A minibinder for a Thermoplasmata histidine kinase

The surface this binder covers runs along helices of a HAMP domain-containing histidine kinase from Thermoplasmata. It is largely nonpolar, with charged residues around its edges, and the 94-residue binder lays two helices against it. Every structure and outcome here comes from computation, with nothing measured at the bench.

Target sequence: MKRVLEEERRFKMDTAHYFFNPITIAKGYLHLAMEEAPDECKKKIESAYHAITRVEKVVKNVTQRGEIRE

Starting binder: DKAKDLLKKAIELMLELMKNLKKLALRFLKDIKKDDDDDDESIDFIKQFIEMYEILRPFLKLLIELLGDDASDDDKKDLKEIDIFFKKIKKAIQ

Structure prediction before any mutation:
């Protein structure tokens, strides 16, 4: 059994807890903050929301590295 | 008000992400030192974590600045420590 496969499996099991849960919760708080914030702040908060979405895409790409689906 | 409380919570979650990126980067870095066989693969993971950090860092700083005096000193300190870590690891893996 290769150590690299074990580290990749452990990483994939951990991604929901390390990344997707905090990402989802942070997006929720940023969305609500955009609704409550003064108009002059909304664009800045939206930019942070967008950045988290970009990170989410990177996390998905990283979790797919060890598996060729299709 | 309510918006500031929501931003504080978002900042804490983004900092949690950053700390998780650091933890994972250290895990793969430890494997490189322990076993020299798969350095390229472990380095690729660390590069992805650096990319995520670099995407988030400017916006986390922006949100902290929006809070002004209401921003947590501990959050600012945590971000500074994370910045130091990723500056070092970027240099180390060139």
């Amino acid at each position: 059994m290769k150590r690299v496969l074990e580290e990749e499996r452990r990483f994939k099991m951990d991604t929901a807890h390390y990344f997707f849960n905090p990402i989802t919760i942070a997006k929720g708080y940023l969305h609500l903050a955009m609704e409550e914030a003064p108009d002059e702040c909304k664009k800045k908060i939206e930019s942070a929301y967008h950045a988290i979405t970009r990170v989410e895409k990177v996390v998905k790409n990283v979790t797919q590295r060890g598996e060729i689906r299709e | 008000d309510k918006a500031k409380d929501l931003l504080k919570k978002a900042i804490e979650l983004m900092l949690e992400l950053m700390k998780n990126l650091k933890k994972l980067a250290l895990r793969f870095l430890k494997d490189i030192k322990k076993d020299d066989d798969d350095d390229d693969e472990s380095i690729d993971f660390i590069k992805q974590f650096i990319e995520m950090y670099e995407i988030l860092r400017p916006f986390l700083k922006l949100l902290i600045e929006l809070l002004g005096d209401d921003a947590s000193d501990d959050d600012k300190k945590d971000l500074k420590e994370i910045d130091i870590f990723f500056k070092k690891i970027k240099k180390a893996i060139q």

Each candidate is made from the running best and compared with it. Edits always refer to the binder.

1. What does F28N + E65D, one edit in each helix, do? The modelled interface improves, and this candidate becomes the running best. Neither position holds a steady contact with the target before or after, while binder Leu63 loses its packing against target Leu30. The contacts do not explain the gain.

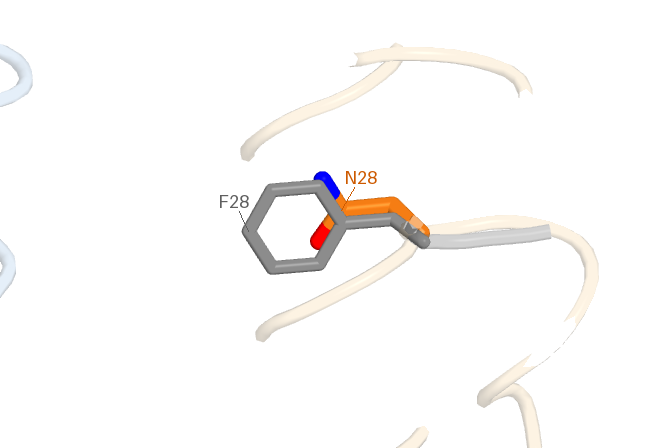
F28N, with no target residue near enough to draw; close-ups show old side chains in gray, new ones in orange and target residues in blue. Only one of the repeated predictions is pictured each time, with dashes for its possible hydrogen bonds; the description keeps to bonds found in a majority of the models.

2. How does L13I + F49I fare? It comes out behind in the prediction. In the first helix, Ile13 keeps target Pro22, Ile25 and Ala26 but gives up Tyr29. In the second, Ile49 loses the contact Phe49 makes with target Phe19. Losing that aromatic pairing is a plausible cost, though the two edits cannot be separated.

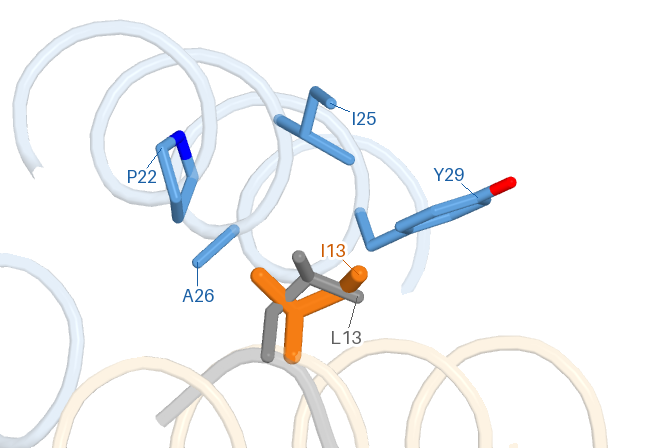
L13I beside target Pro22, Ile25, Ala26 and Tyr29.

3. What happens with A10V + E41R? Predicted affinity decreases sharply. Binder Ala10, in the first helix, rests on target Leu30, and valine also reaches Tyr29, possibly crowding a snug site. In the second helix, arginine replaces a glutamate that forms a salt bridge with target Arg69, and only grazes the target. Either edit could be responsible.

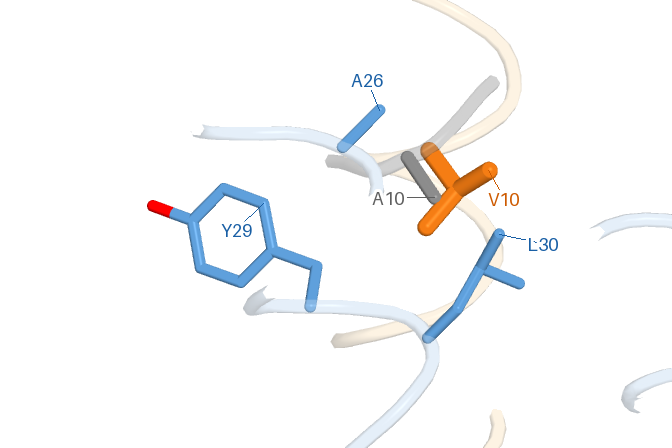
A10V beside target Ala26, Tyr29 and Leu30.

4. Does E16K + F59S change anything? Predicted affinity stays about the same. Binder Glu16 only brushes target Pro22, and lysine makes no steady contact. In the second helix, Phe59 covers target Ser47, Ala48 and Ala51, whereas serine keeps just Ala48. The ring appears dispensable.

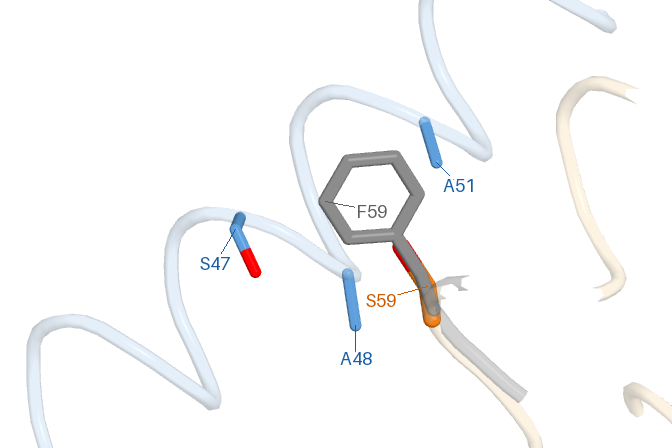
F59S beside target Ser47, Ala48 and Ala51.

5. What about F59E + L62K, both in the second helix? The candidate comes out level in the prediction. Glu59 keeps the ring's packing partners and adds a hydrogen bond to target Ser47. Lys62 gives up leucine's contact with target Lys44 and hardly meets the surface. This stretch seems to accept charged side chains.

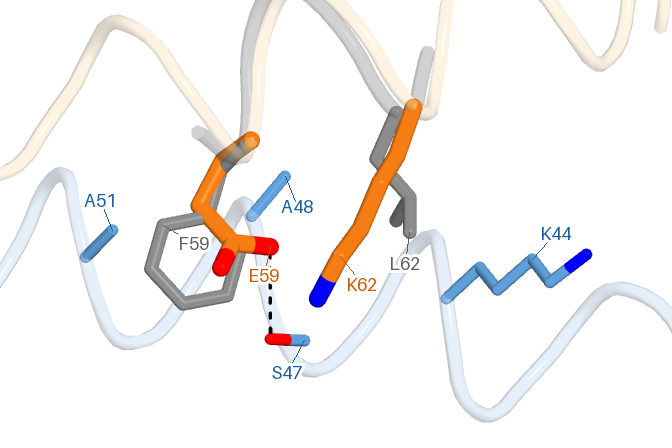
F59E + L62K beside target Lys44, Ser47, Ala48 and Ala51.

6. Where does L6Y + F59N land? The modelled interface is essentially unchanged. Early in the first helix, tyrosine covers the same target residues as leucine: Tyr29, Leu32, Ala33 and Glu36. Asn59 hydrogen-bonds to target Ser47 and the backbone of Ala48, but these bonds bring no evident net benefit.

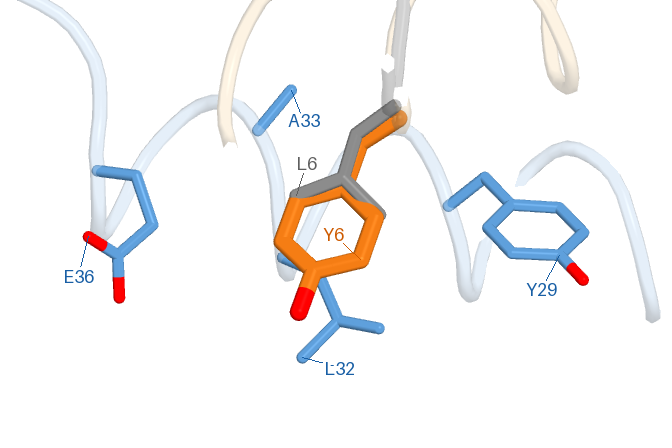
L6Y beside target Tyr29, Leu32, Ala33 and Glu36.

7. What follows from A10S + I55R? The modelled interface deteriorates greatly. Ser10 still touches target Leu30, now with a polar group. In the second helix, Ile55 lies against target Ala51, Arg54 and Val55; arginine trades this packing for Val58 and brings positive charge close to Arg54. Repulsion and lost packing probably hurt, and the serine may contribute.

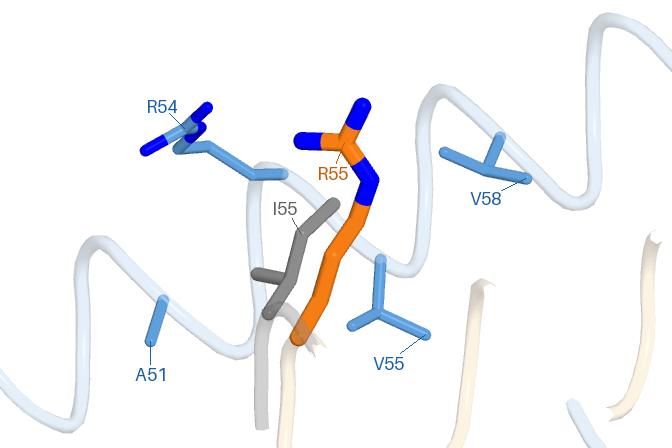
I55R beside target Ala51, Arg54, Val55 and Val58.

8. How does L6I + L17Y, both in the first helix, compare? It falls far behind in the prediction. Beforehand, Leu6 covers the patch around target Tyr29 and Leu17 sits against target Phe19 and Ile23. Afterward, the binder cannot be placed reliably, so there are no new contacts to read. Position 6 accepts tyrosine in candidate 6, which casts suspicion on bulk at 17 without clearing the isoleucine.

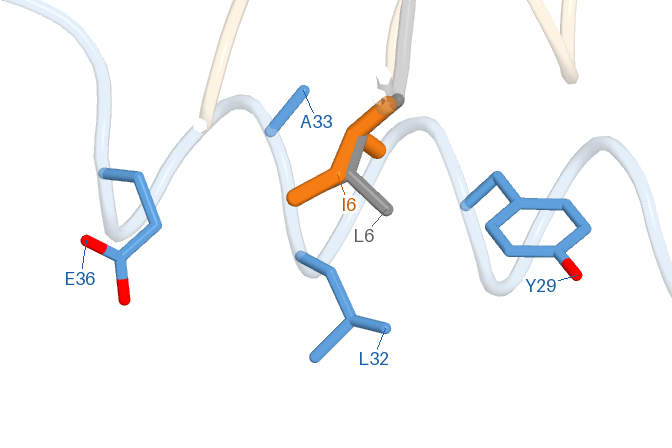
L6I beside target Tyr29, Leu32, Ala33 and Glu36.

9. What is the effect of R27W + L62Y? There is a large decrease in predicted affinity. Late in the first helix, Arg27 forms a salt bridge with target Asp14 and a hydrogen bond to Tyr18. Tryptophan makes neither and lies against target Glu8 and Phe11. Tyr62 retains target Lys44, so position 27 is the likelier cause.

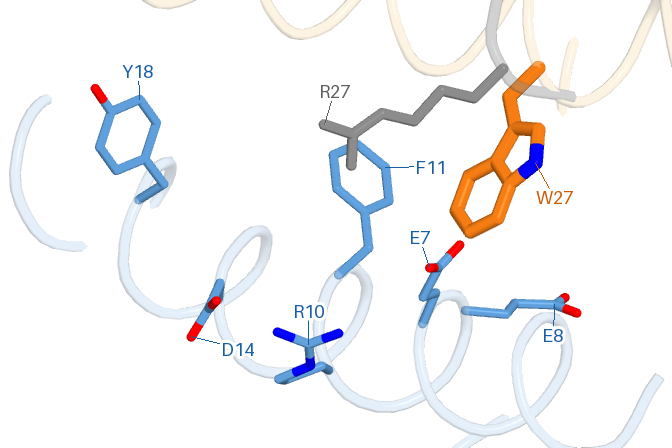
R27W beside target Glu7, Glu8, Arg10, Phe11, Asp14 and Tyr18.

10. What do the first-helix edits A3M + N20F bring? Predicted affinity holds roughly steady. Like alanine, Met3 touches target Glu36 and Ala37, and it extends to Cys41 and Ile45. Phe20 exchanges asparagine's hydrogen bond to the backbone of target Tyr18 for added packing on Thr15 and Phe19. Gains and losses may cancel, or both edits may matter little.

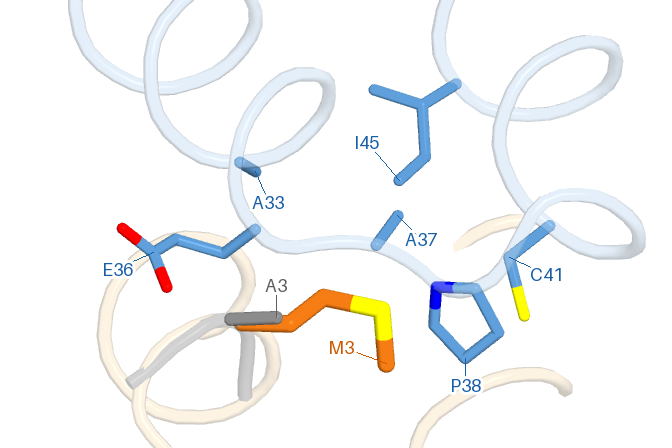
A3M beside target Ala33, Glu36, Ala37, Pro38, Cys41 and Ile45.

11. And E41M + L62Q, in the second helix? The prediction puts it about even with the running best. Met41 packs against target Arg69 in place of the salt bridge, and Gln62 still touches target Lys44. That bridge seems optional, so its loss alone is unlikely to explain candidate 3.

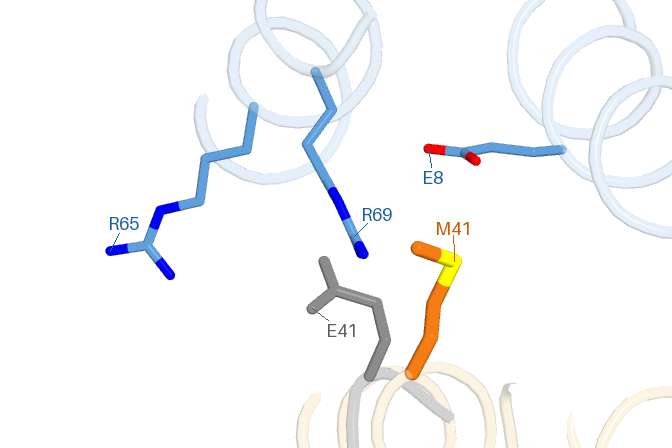
E41M beside target Glu8, Arg65 and Arg69.

12. How does L21H + Q48R turn out? The modelled interface deteriorates markedly. In the first helix, His21 keeps leucine's contact with target Phe19. In the second, Arg48 keeps glutamine's contact with target Val62 and adds Val58. Both put more polar or charged groups against nonpolar surface, which may be the cost. Binder Met14 also loses target Ile52.

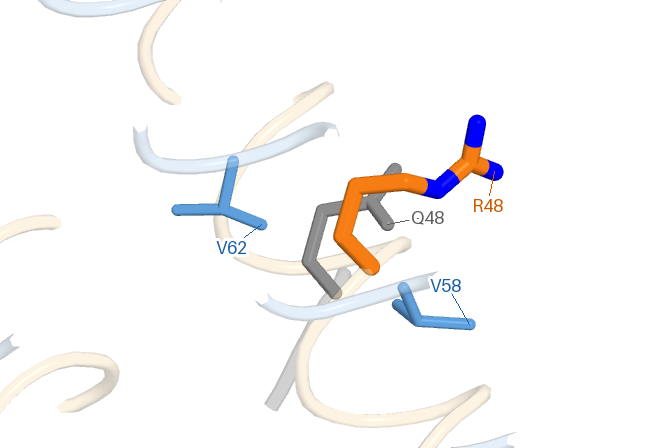
Q48R beside target Val58 and Val62.

13. What does R27K + L63F do? Predicted affinity decreases steeply. Lysine keeps the charge but loses arginine's links to target Asp14 and Tyr18. In the second helix, Phe63 adds target Leu30 to leucine's partners, Ile45 and Ala48, while binder Leu66 loses target Lys44. The shorter lysine may not reach, or the ring may wedge the surfaces apart.

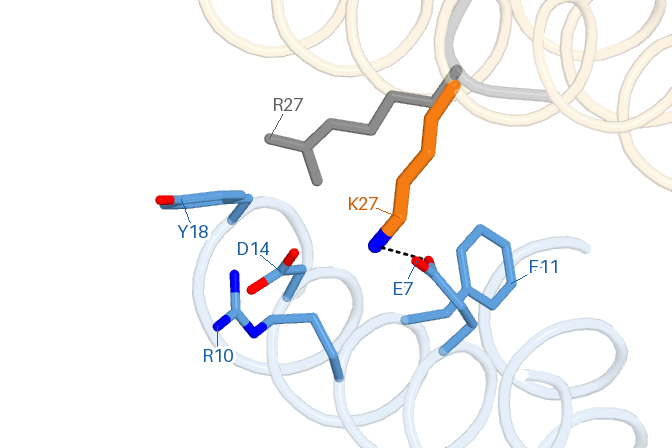
R27K beside target Glu7, Arg10, Phe11, Asp14 and Tyr18.

14. What comes of A3M + L13A, both in the first helix? It comes out ahead in the prediction and becomes the running best. Met3 again reaches target Cys41 and Ile45. Ala13 keeps only target Ile25 and Ala26, but binder Ala10 picks up Tyr29, and binder Glu16 and Leu17 take over Pro22. A smaller residue may let the helix settle closer, which the equally bulky isoleucine of candidate 2 would not. Neither edit is tested alone. Binder Arg27 loses its hydrogen bond to target Tyr18, so that bond appears unnecessary.

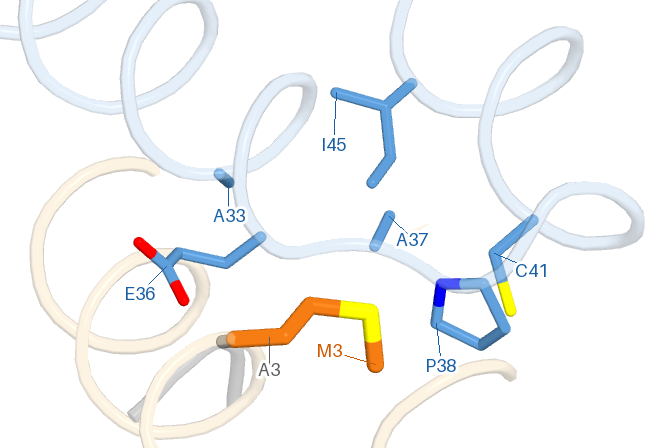
A3M beside target Ala33, Glu36, Ala37, Pro38, Cys41 and Ile45.

15. Does D31K + L62I make a difference? The modelled interface stays much as it is. Position 31, late in the first helix, has no steady target contact with either charge. Ile62 meets target Lys44 just as leucine does.

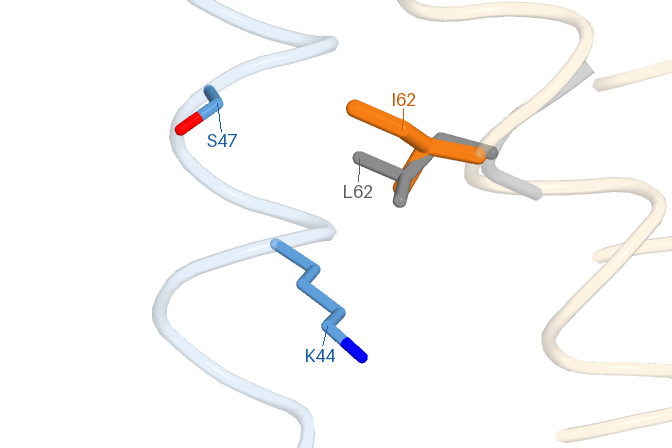
L62I beside target Lys44 and Ser47.

16. How about E12K + L62I? Predicted affinity shows no clear change. Neither glutamate nor lysine at first-helix position 12 engages the target steadily, and Ile62 again keeps target Lys44. Reversing a charge away from the contact surface seems to matter little.

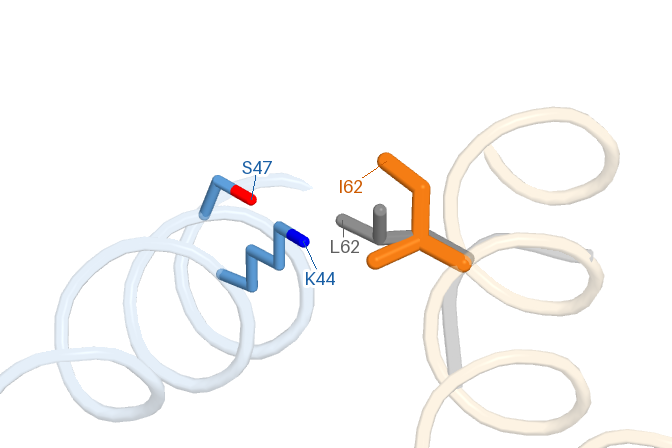
L62I beside target Lys44 and Ser47.

The best design overall is candidate 14, carrying F28N + E65D + A3M + L13A. Its interface is confidently modelled, and it comes out ahead of the start in the prediction.

Final binder: DKMKDLLKKAIEAMLELMKNLKKLALRNLKDIKKDDDDDDESIDFIKQFIEMYEILRPFLKLLIDLLGDDASDDDKKDLKEIDIFFKKIKKAIQ

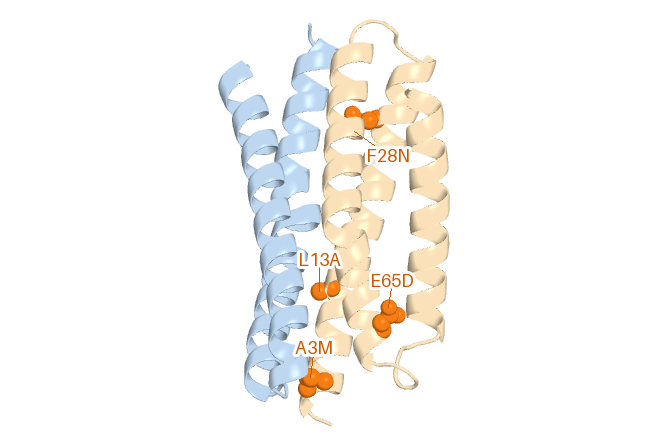
The final complex, with the target pale blue, the binder pale orange and side chains that differ from the start as orange spheres.

So what does this target want? The predictions favor well-fitted nonpolar packing, although paired edits leave individual preferences uncertain. On the binder's first helix, they favor Met3 reaching target Cys41 and Ile45, together with small Ala13 over Ile25 and Ala26. They also favor keeping Ala10 against target Tyr29 and Leu30, and Leu17 and Leu21 against Phe19. On the second helix, Phe49 meets target Phe19, Met52, Ile55 and Leu56 cover the patch around target Val55, and Leu63 lies on target Leu30, Ile45 and Ala48. Binder position 59 accepts polar replacements, and 62 tolerates leucine, isoleucine, glutamine or lysine.

The predictions argue against enlarging binder position 10 or 17, placing histidine at 21 or phenylalanine at 63, and putting arginine at 41, 48 or, beside target Arg54, at 55. They also favor leaving binder Arg27 in place, since both replacements occur in candidates that fall far behind, although it has no steady target contact in the final model.